Scientist: The target is a GNAT family N-acetyltransferase from Actinomycetes, possibly just one domain of it.

Target sequence: MRELRPQLASEQEFVQQVDRRQRPAGYRLIASMGEESAPALAVAGFRVGENLAWGHHLYIDDLSTVASARQQGHARALLNWLHDEADRLGCRQVHLDSGVGTNRTSAHRLYLNSGYHISSHHFSRGL

Starting minibinder: GSREFEVEVSVEALERLFRRVIERIEDPEEKERVAEAFARLARRARKSVERRGPDGEFRLTILFIKR

In silico complex, binder last:
Amino acid sequence: MRELRPQLASEQEFVQQVDRRQRPAGYRLIASMGEESAPALAVAGFRVGENLAWGHHLYIDDLSTVASARQQGHARALLNWLHDEADRLGCRQVHLDSGVGTNRTSAHRLYLNSGYHISSHHFSRGL
Amino acid sequence: GSREFEVEVSVEALERLFRRVIERIEDPEEKERVAEAFARLARRARKSVERRGPDGEFRLTILFIKR
């Protein structure tokens, strides 16, 4: 019997990718780039987590866009990918924290326009 | 559309990529802001692989945007 047909081998690769969603992942990065030779224009860190408040979720740690790429869809493309990845991994929610201040208005607008809502305040205390 | 691929990279390789992006930024204020953001990302990536020894790697996904 010959090995698997190319189509079947591709299906086995897909199954292995789906199985990866069952393992807790460490920190992951995603970047968007304009052309293959262009530097990264937007980048986000993320991880999949589990806790009582959020259940199985994807958390976005940082999302940054260089100024030259603002308003060119890079940050939205990252968010769209992250939402699809969260769905693929069986996440029930996506969460992020964003700093406050006038320099964050564009980011907040992007999040609200992407379907996020403000769900809690972040409190911190130095030790 | 867009194309995507995923690689396993070391933190050192990530930092080299970040430096190449940062060096192309002409505005000093933006350069500092981006450098600080990238440093935070690199620290998180390093923490995520510390237990894997000096050759630890993490997953990086890259999207290529045609426009």

How does the binder sit?

Colleague: Its second strand pairs with the target's L29 to M33 through backbone hydrogen bonds. Its second helix covers target Y27, L29 and V43 and forms salt bridges with D61 and D62. All structures and binding effects here are computed predictions, not measurements.

Scientist: The opening round is L41M, in the binder's second helix, where leucine contacts target L29, V43 and D62. What happens?

Colleague: It is predicted to stabilize the complex and becomes the baseline. Methionine keeps the same partners, so the contacts don't explain the gain, though its flexible chain may fit better.

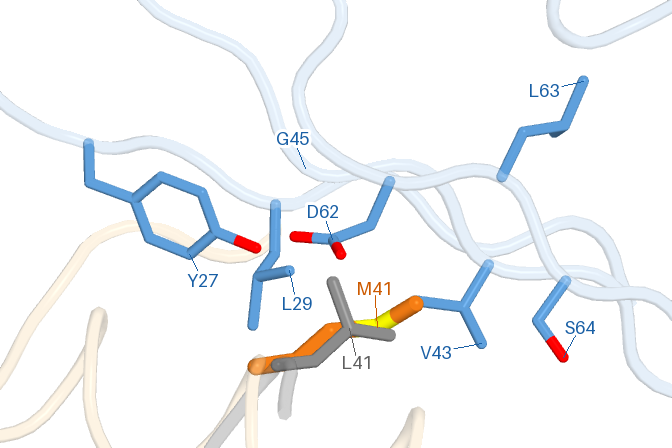
Binder L41M beside target L29, V43 and D62, with the old side chain gray, the new one orange and target residues blue. The close-ups each come from a single predicted structure, whose polar contacts are dashed; the text counts only contacts that most of the models share.

Scientist: Next come R44S, R59Q, L60E and R67K. Binder R44 bridges to target D61 and D62, R59 lies near R28, L60 touches L29, and R67 has no steady partner.

Colleague: The set is predicted to destabilize the complex greatly and is dropped. No reliable pose emerges. Removing salt bridges and putting a charge against target L29 are both plausible causes.

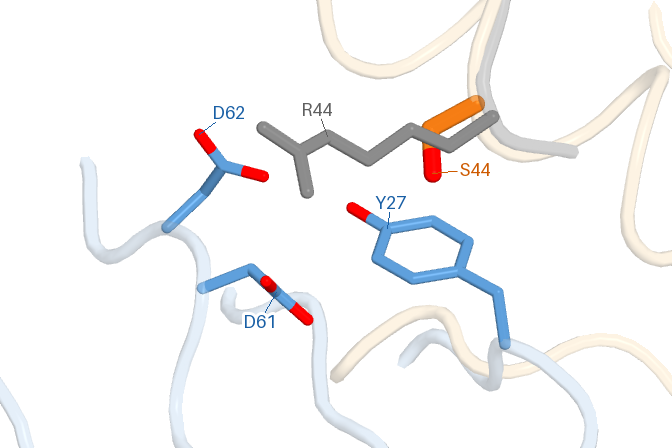
An overlay of binder R44S near target Y27, D61 and D62.

Scientist: What about E30D, M41L, S48D and L63V? Binder E30 hydrogen-bonds to target A67's backbone, M41 contacts L29, V43 and D62, S48 grazes Y27, and L63 touches A77.

Colleague: Strong destabilization is predicted, so the baseline stays. The binder shifts, D30 loses the hydrogen bond, and V63 trades target A77 for I30 and W81. Undoing the methionine probably contributes, alongside the shortened side chains.

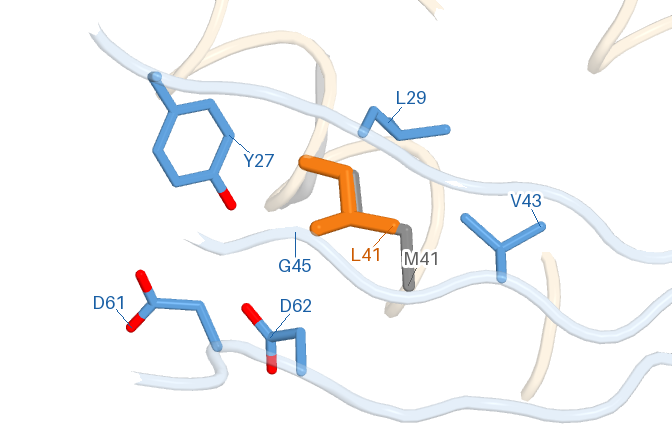
An overlay of binder M41L near target L29, V43 and D62.

Scientist: Now F18S, E30M and R40D. Binder F18 rests on target V43, E30 bonds to A67, and R40 pairs with D62.

Colleague: These are predicted to destabilize the complex severely and are discarded. The pose is uncertain, but D40 would probably repel target D62, and serine gives up hydrophobic cover over V43.

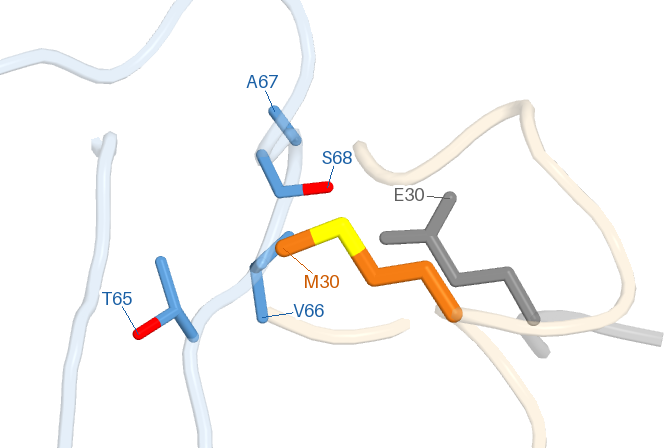
An overlay of binder E30M near target V66, A67 and S68.

Scientist: And E30M with S48R, F64L and I65L? Besides E30's bond to target A67 and S48's brush with Y27, binder F64 touches M33, and I65 touches H74 and A77.

Colleague: Predicted stability is about unchanged, and the baseline stands. M30 lies against target V66 and A67, R48 reaches G26, and both leucines keep their predecessors' partners. So E30M seems unlikely to explain the previous round alone.

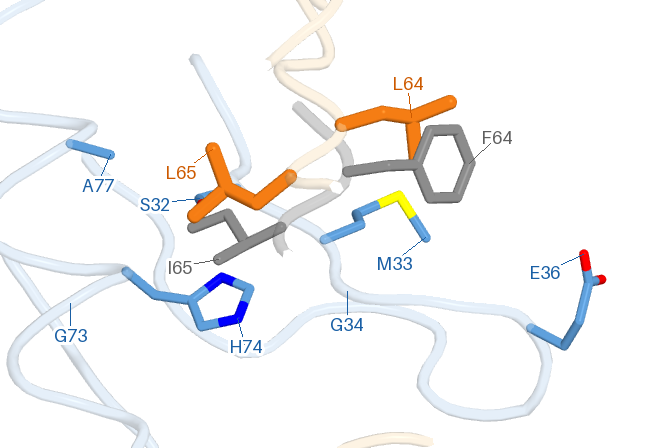
Binder I65L and F64L near target M33, H74 and A77.

Scientist: Take E6F, I25L, F38Y and L60Q. Binder E6 skims target R28, while I25, F38 and L60 contact V66, V43 and L29, respectively.

Colleague: Together they are predicted to destabilize the complex sharply and aren't kept. In a shifted pose, F6 settles against target I30, L78 and W81, but the other mutated residues lose steady contact. The new patch apparently cannot replace that packing.

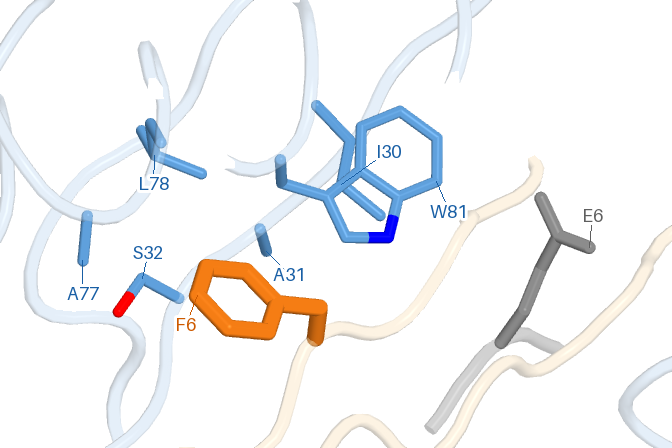
An overlay of binder E6F near target I30, L78 and W81.

Scientist: How about S2F, L17M and F64I? Binder S2 has no steady partner, L17 only brushes target M33, and F64 lies against it.

Colleague: This combination is predicted to stabilize the complex and is carried forward. I64 contacts target M33, E35 and E36, and binder R3 gains a salt bridge to E36. F2 and M17 make no steady contact. Isoleucine suits strands and may be responsible, but it isn't isolated.

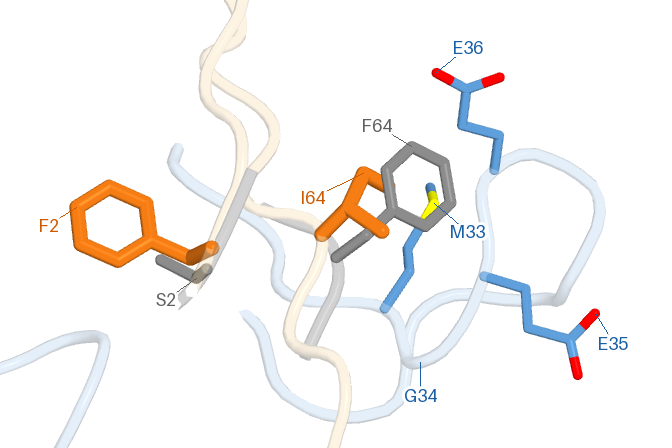
Binder F64I and S2F, with target M33, E35 and E36.

Scientist: Then V21A, R52L, F58M and R67N. Binder V21 touches target P39 and A40, F58 touches L29, R67 grazes Q72, and R52 has no steady partner.

Colleague: Stabilization is predicted, making this the baseline. A21 keeps only target A40, M58 skims Y27 and L29, and L52 and N67 add no contacts. The interface offers no clear explanation.

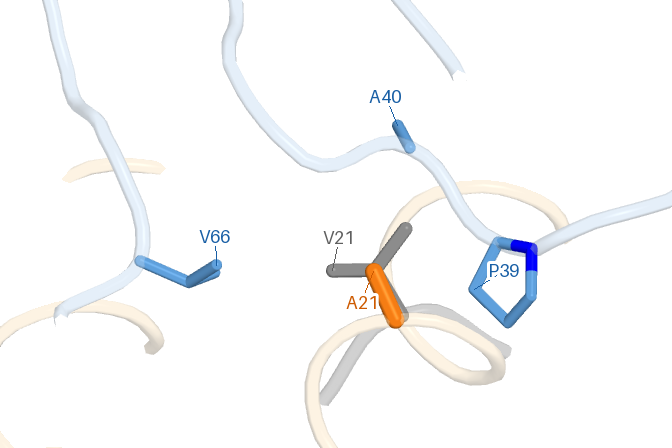
Binder V21A near target P39, A40 and V66.

Scientist: What does F5Y do? That first-strand binder phenylalanine rests on target R2.

Colleague: It leaves predicted stability essentially level and isn't adopted. Tyrosine contacts target E36 instead, apparently an even trade.

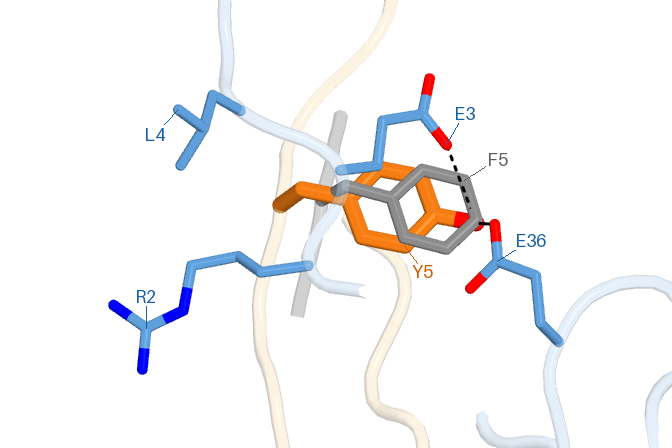
Binder F5Y near target R2 and E36.

Scientist: Consider M41I, S48D and L63N. Binder M41 contacts target L29, V43 and D62, S48 now hydrogen-bonds to Y27's backbone, and L63 meets I30, S32, A77 and W81.

Colleague: The complex is predicted to be greatly destabilized, so we keep the baseline. I41 loses target L29, while D48 retains the hydrogen bond. N63 pairs with target L29 and A31 instead of A31 and M33, suggesting the strand slips. Polar asparagine probably suits that hydrophobic patch poorly.

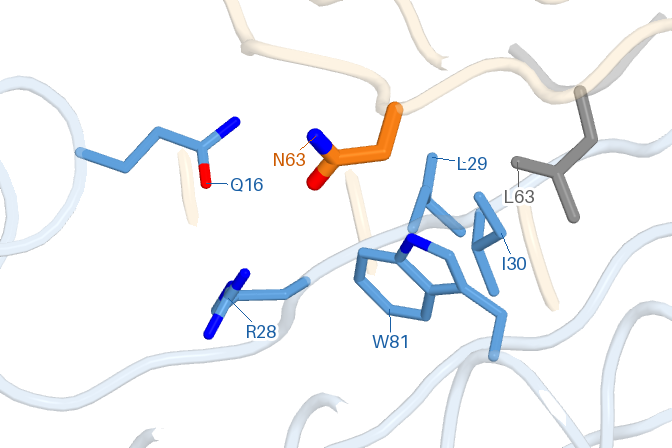
An overlay of binder L63N near target L29, I30 and W81.

Scientist: Next are A21G, T61E, I62L and L63F. Binder A21 touches target A40, I62 touches M33, and T61 and L63 share I30 and W81.

Colleague: They are predicted to destabilize the complex heavily and are set aside. E61 gains a salt bridge to target R28 and F63 reaches L78, but the pose moves and binder R59 loses its backbone bond to L29. The bulkier side chains may disturb strand pairing.

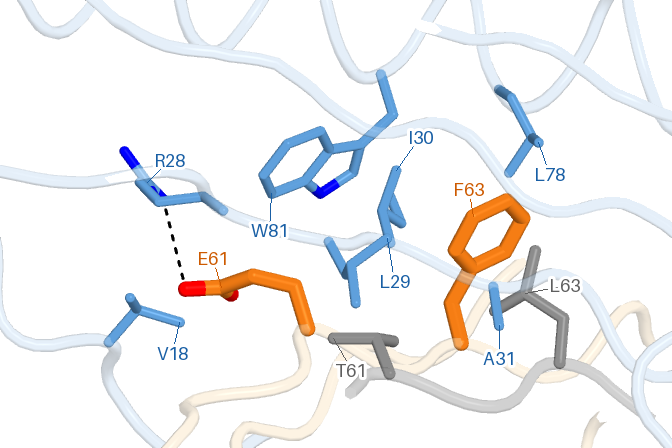
Binder L63F and T61E near target R28, I30, L78 and W81.

Scientist: And R44Q, A45G and I64A? Binder R44 bridges to target D61 and D62, A45 contacts Y27, and I64 contacts M33, E35 and E36.

Colleague: A large destabilization is predicted, and none is retained. The binder shifts, and Q44 hydrogen-bonds to target R47 without the salt bridges. G45 and A64 only graze their partners. Lost charge pairing and thinner packing probably both matter.

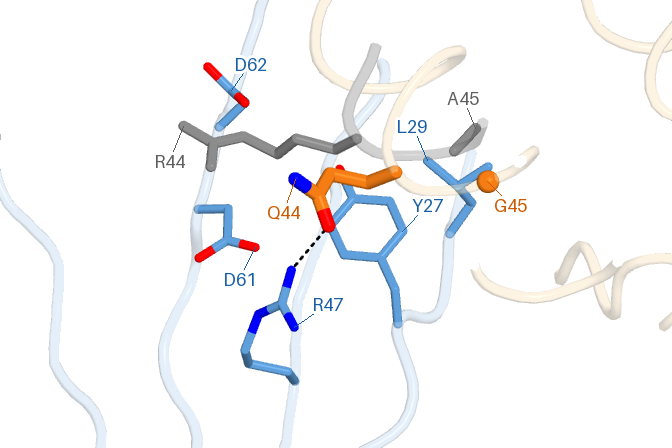
Binder R44Q and A45G near target Y27, R47, D61 and D62.

Scientist: Now R20Q, A21I, R51F and R59E. Binder R20 and R51 skim target P39 and A25, A21 touches A40, and R59 sits by the target's positive R20 and R28.

Colleague: This round is predicted to destabilize the complex, leaving the baseline in place. E59 makes a salt bridge with target R28, but I21 loses A40 and binder M41 loses L29. The lost packing may outweigh the better charge match.

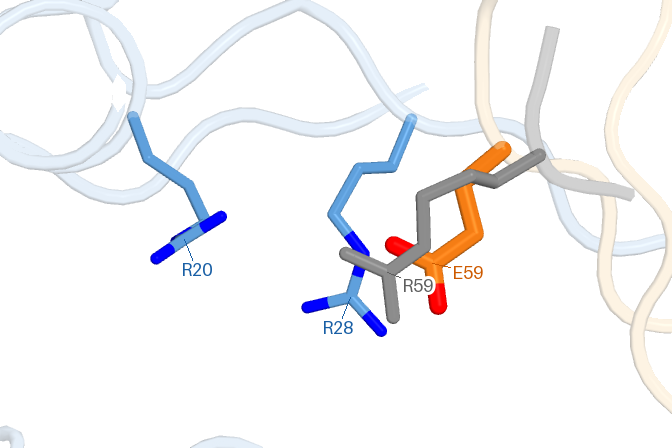
Binder R59E near target R20 and R28.

Scientist: What of F38T, M58V and I65E? Binder F38 contacts target V43, M58 brushes Y27 and L29, and I65 contacts S32 and H74.

Colleague: The prediction is roughly neutral, so the baseline holds. T38 loses steady contact, V58 rests on target L29, and E65 hydrogen-bonds to H74 while keeping its backbone pairing. Gains and losses may cancel.

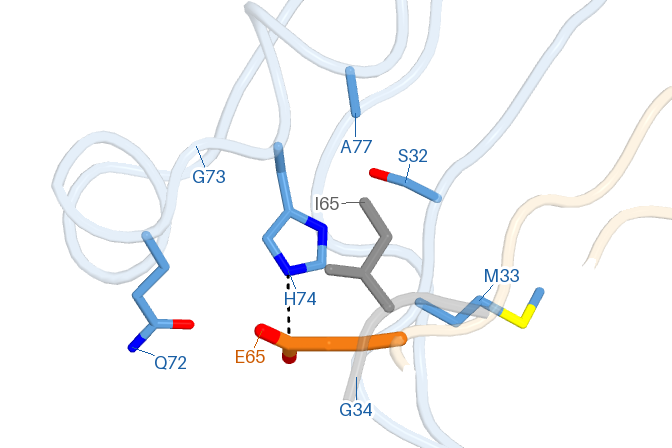
Binder I65E near target M33, G34 and H74.

Scientist: And R24K, where the binder's first helix meets target P39?

Colleague: Predicted stability hardly moves, and arginine stays. Lysine also lies against target P39, so either long side chain seems adequate.

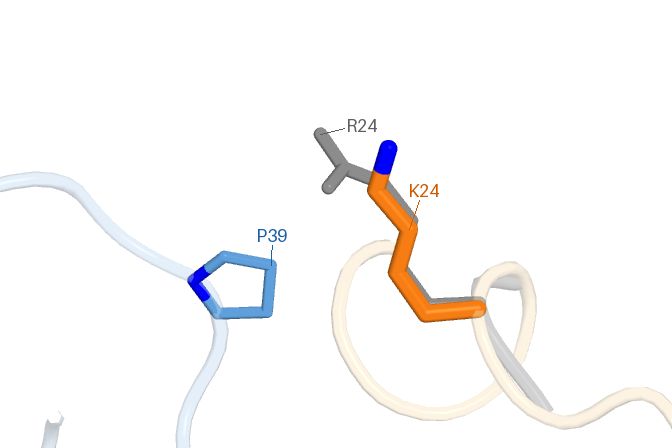
Binder R24K beside target P39.

Scientist: Then E6K, M41T and I65L. Binder E6 skims target L4, R20 and R28, M41 contacts L29, V43 and D62, and I65 contacts S32 and H74.

Colleague: These are predicted to destabilize the complex and are not kept. K6 has no steady partner, T41 only grazes its neighbors, and binder R40 loses its salt bridge to target D62. L65 contacts H74 and A77, as in an earlier neutral round, so the short threonine or the charge reversal is likelier responsible.

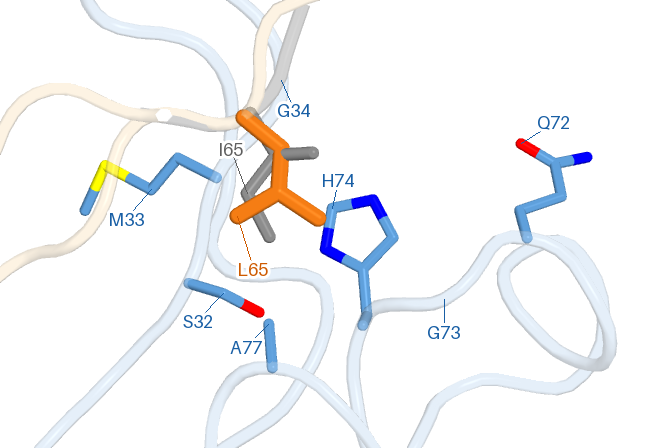
Binder I65L near target S32, H74 and A77.

Scientist: Which design is best overall?

Colleague: The one carrying S2F, L17M, V21A, L41M, R52L, F58M, F64I and R67N. It is predicted to form a far more stable complex than the starting design, with a confidently modelled interface.

Final sequence: GFREFEVEVSVEALERMFRRAIERIEDPEEKERVAEAFARMARRARKSVERLGPDGEMRLTILIIKN

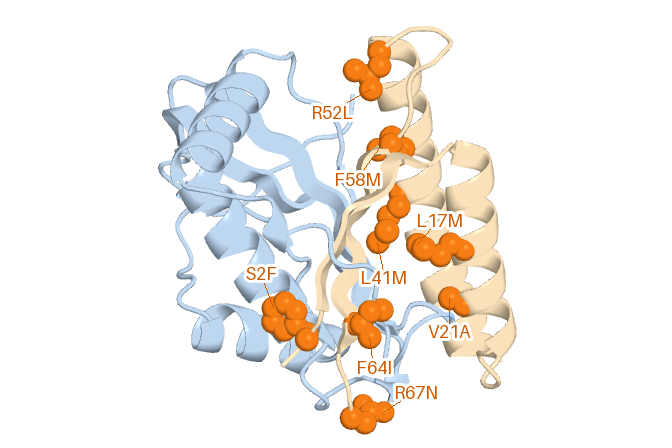
The whole final complex, with the target pale blue, the binder pale orange and side chains that differ from the start as orange spheres.

Scientist: So what does this target want from a binder?

Colleague: The predictions favor a strand paired with target L29 to M33, with hydrophobic side chains at binder positions 60, 62, 63 and 64, notably leucine at 63 against target I30, A77 and W81. On the helix, they favor methionine at 41 over target L29 and V43, and arginines at 40 and 44 facing the acidic D61 and D62 patch. Binder positions 5, 24 and 65 appear more tolerant.

They disfavor polar residues at 60, smaller or bulkier replacements at 63, short side chains at 41 and 64, and losing those arginines, though these lessons come from combined mutations. A new salt bridge or hydrophobic patch is not expected to compensate for disturbing the existing packing and strand pairing.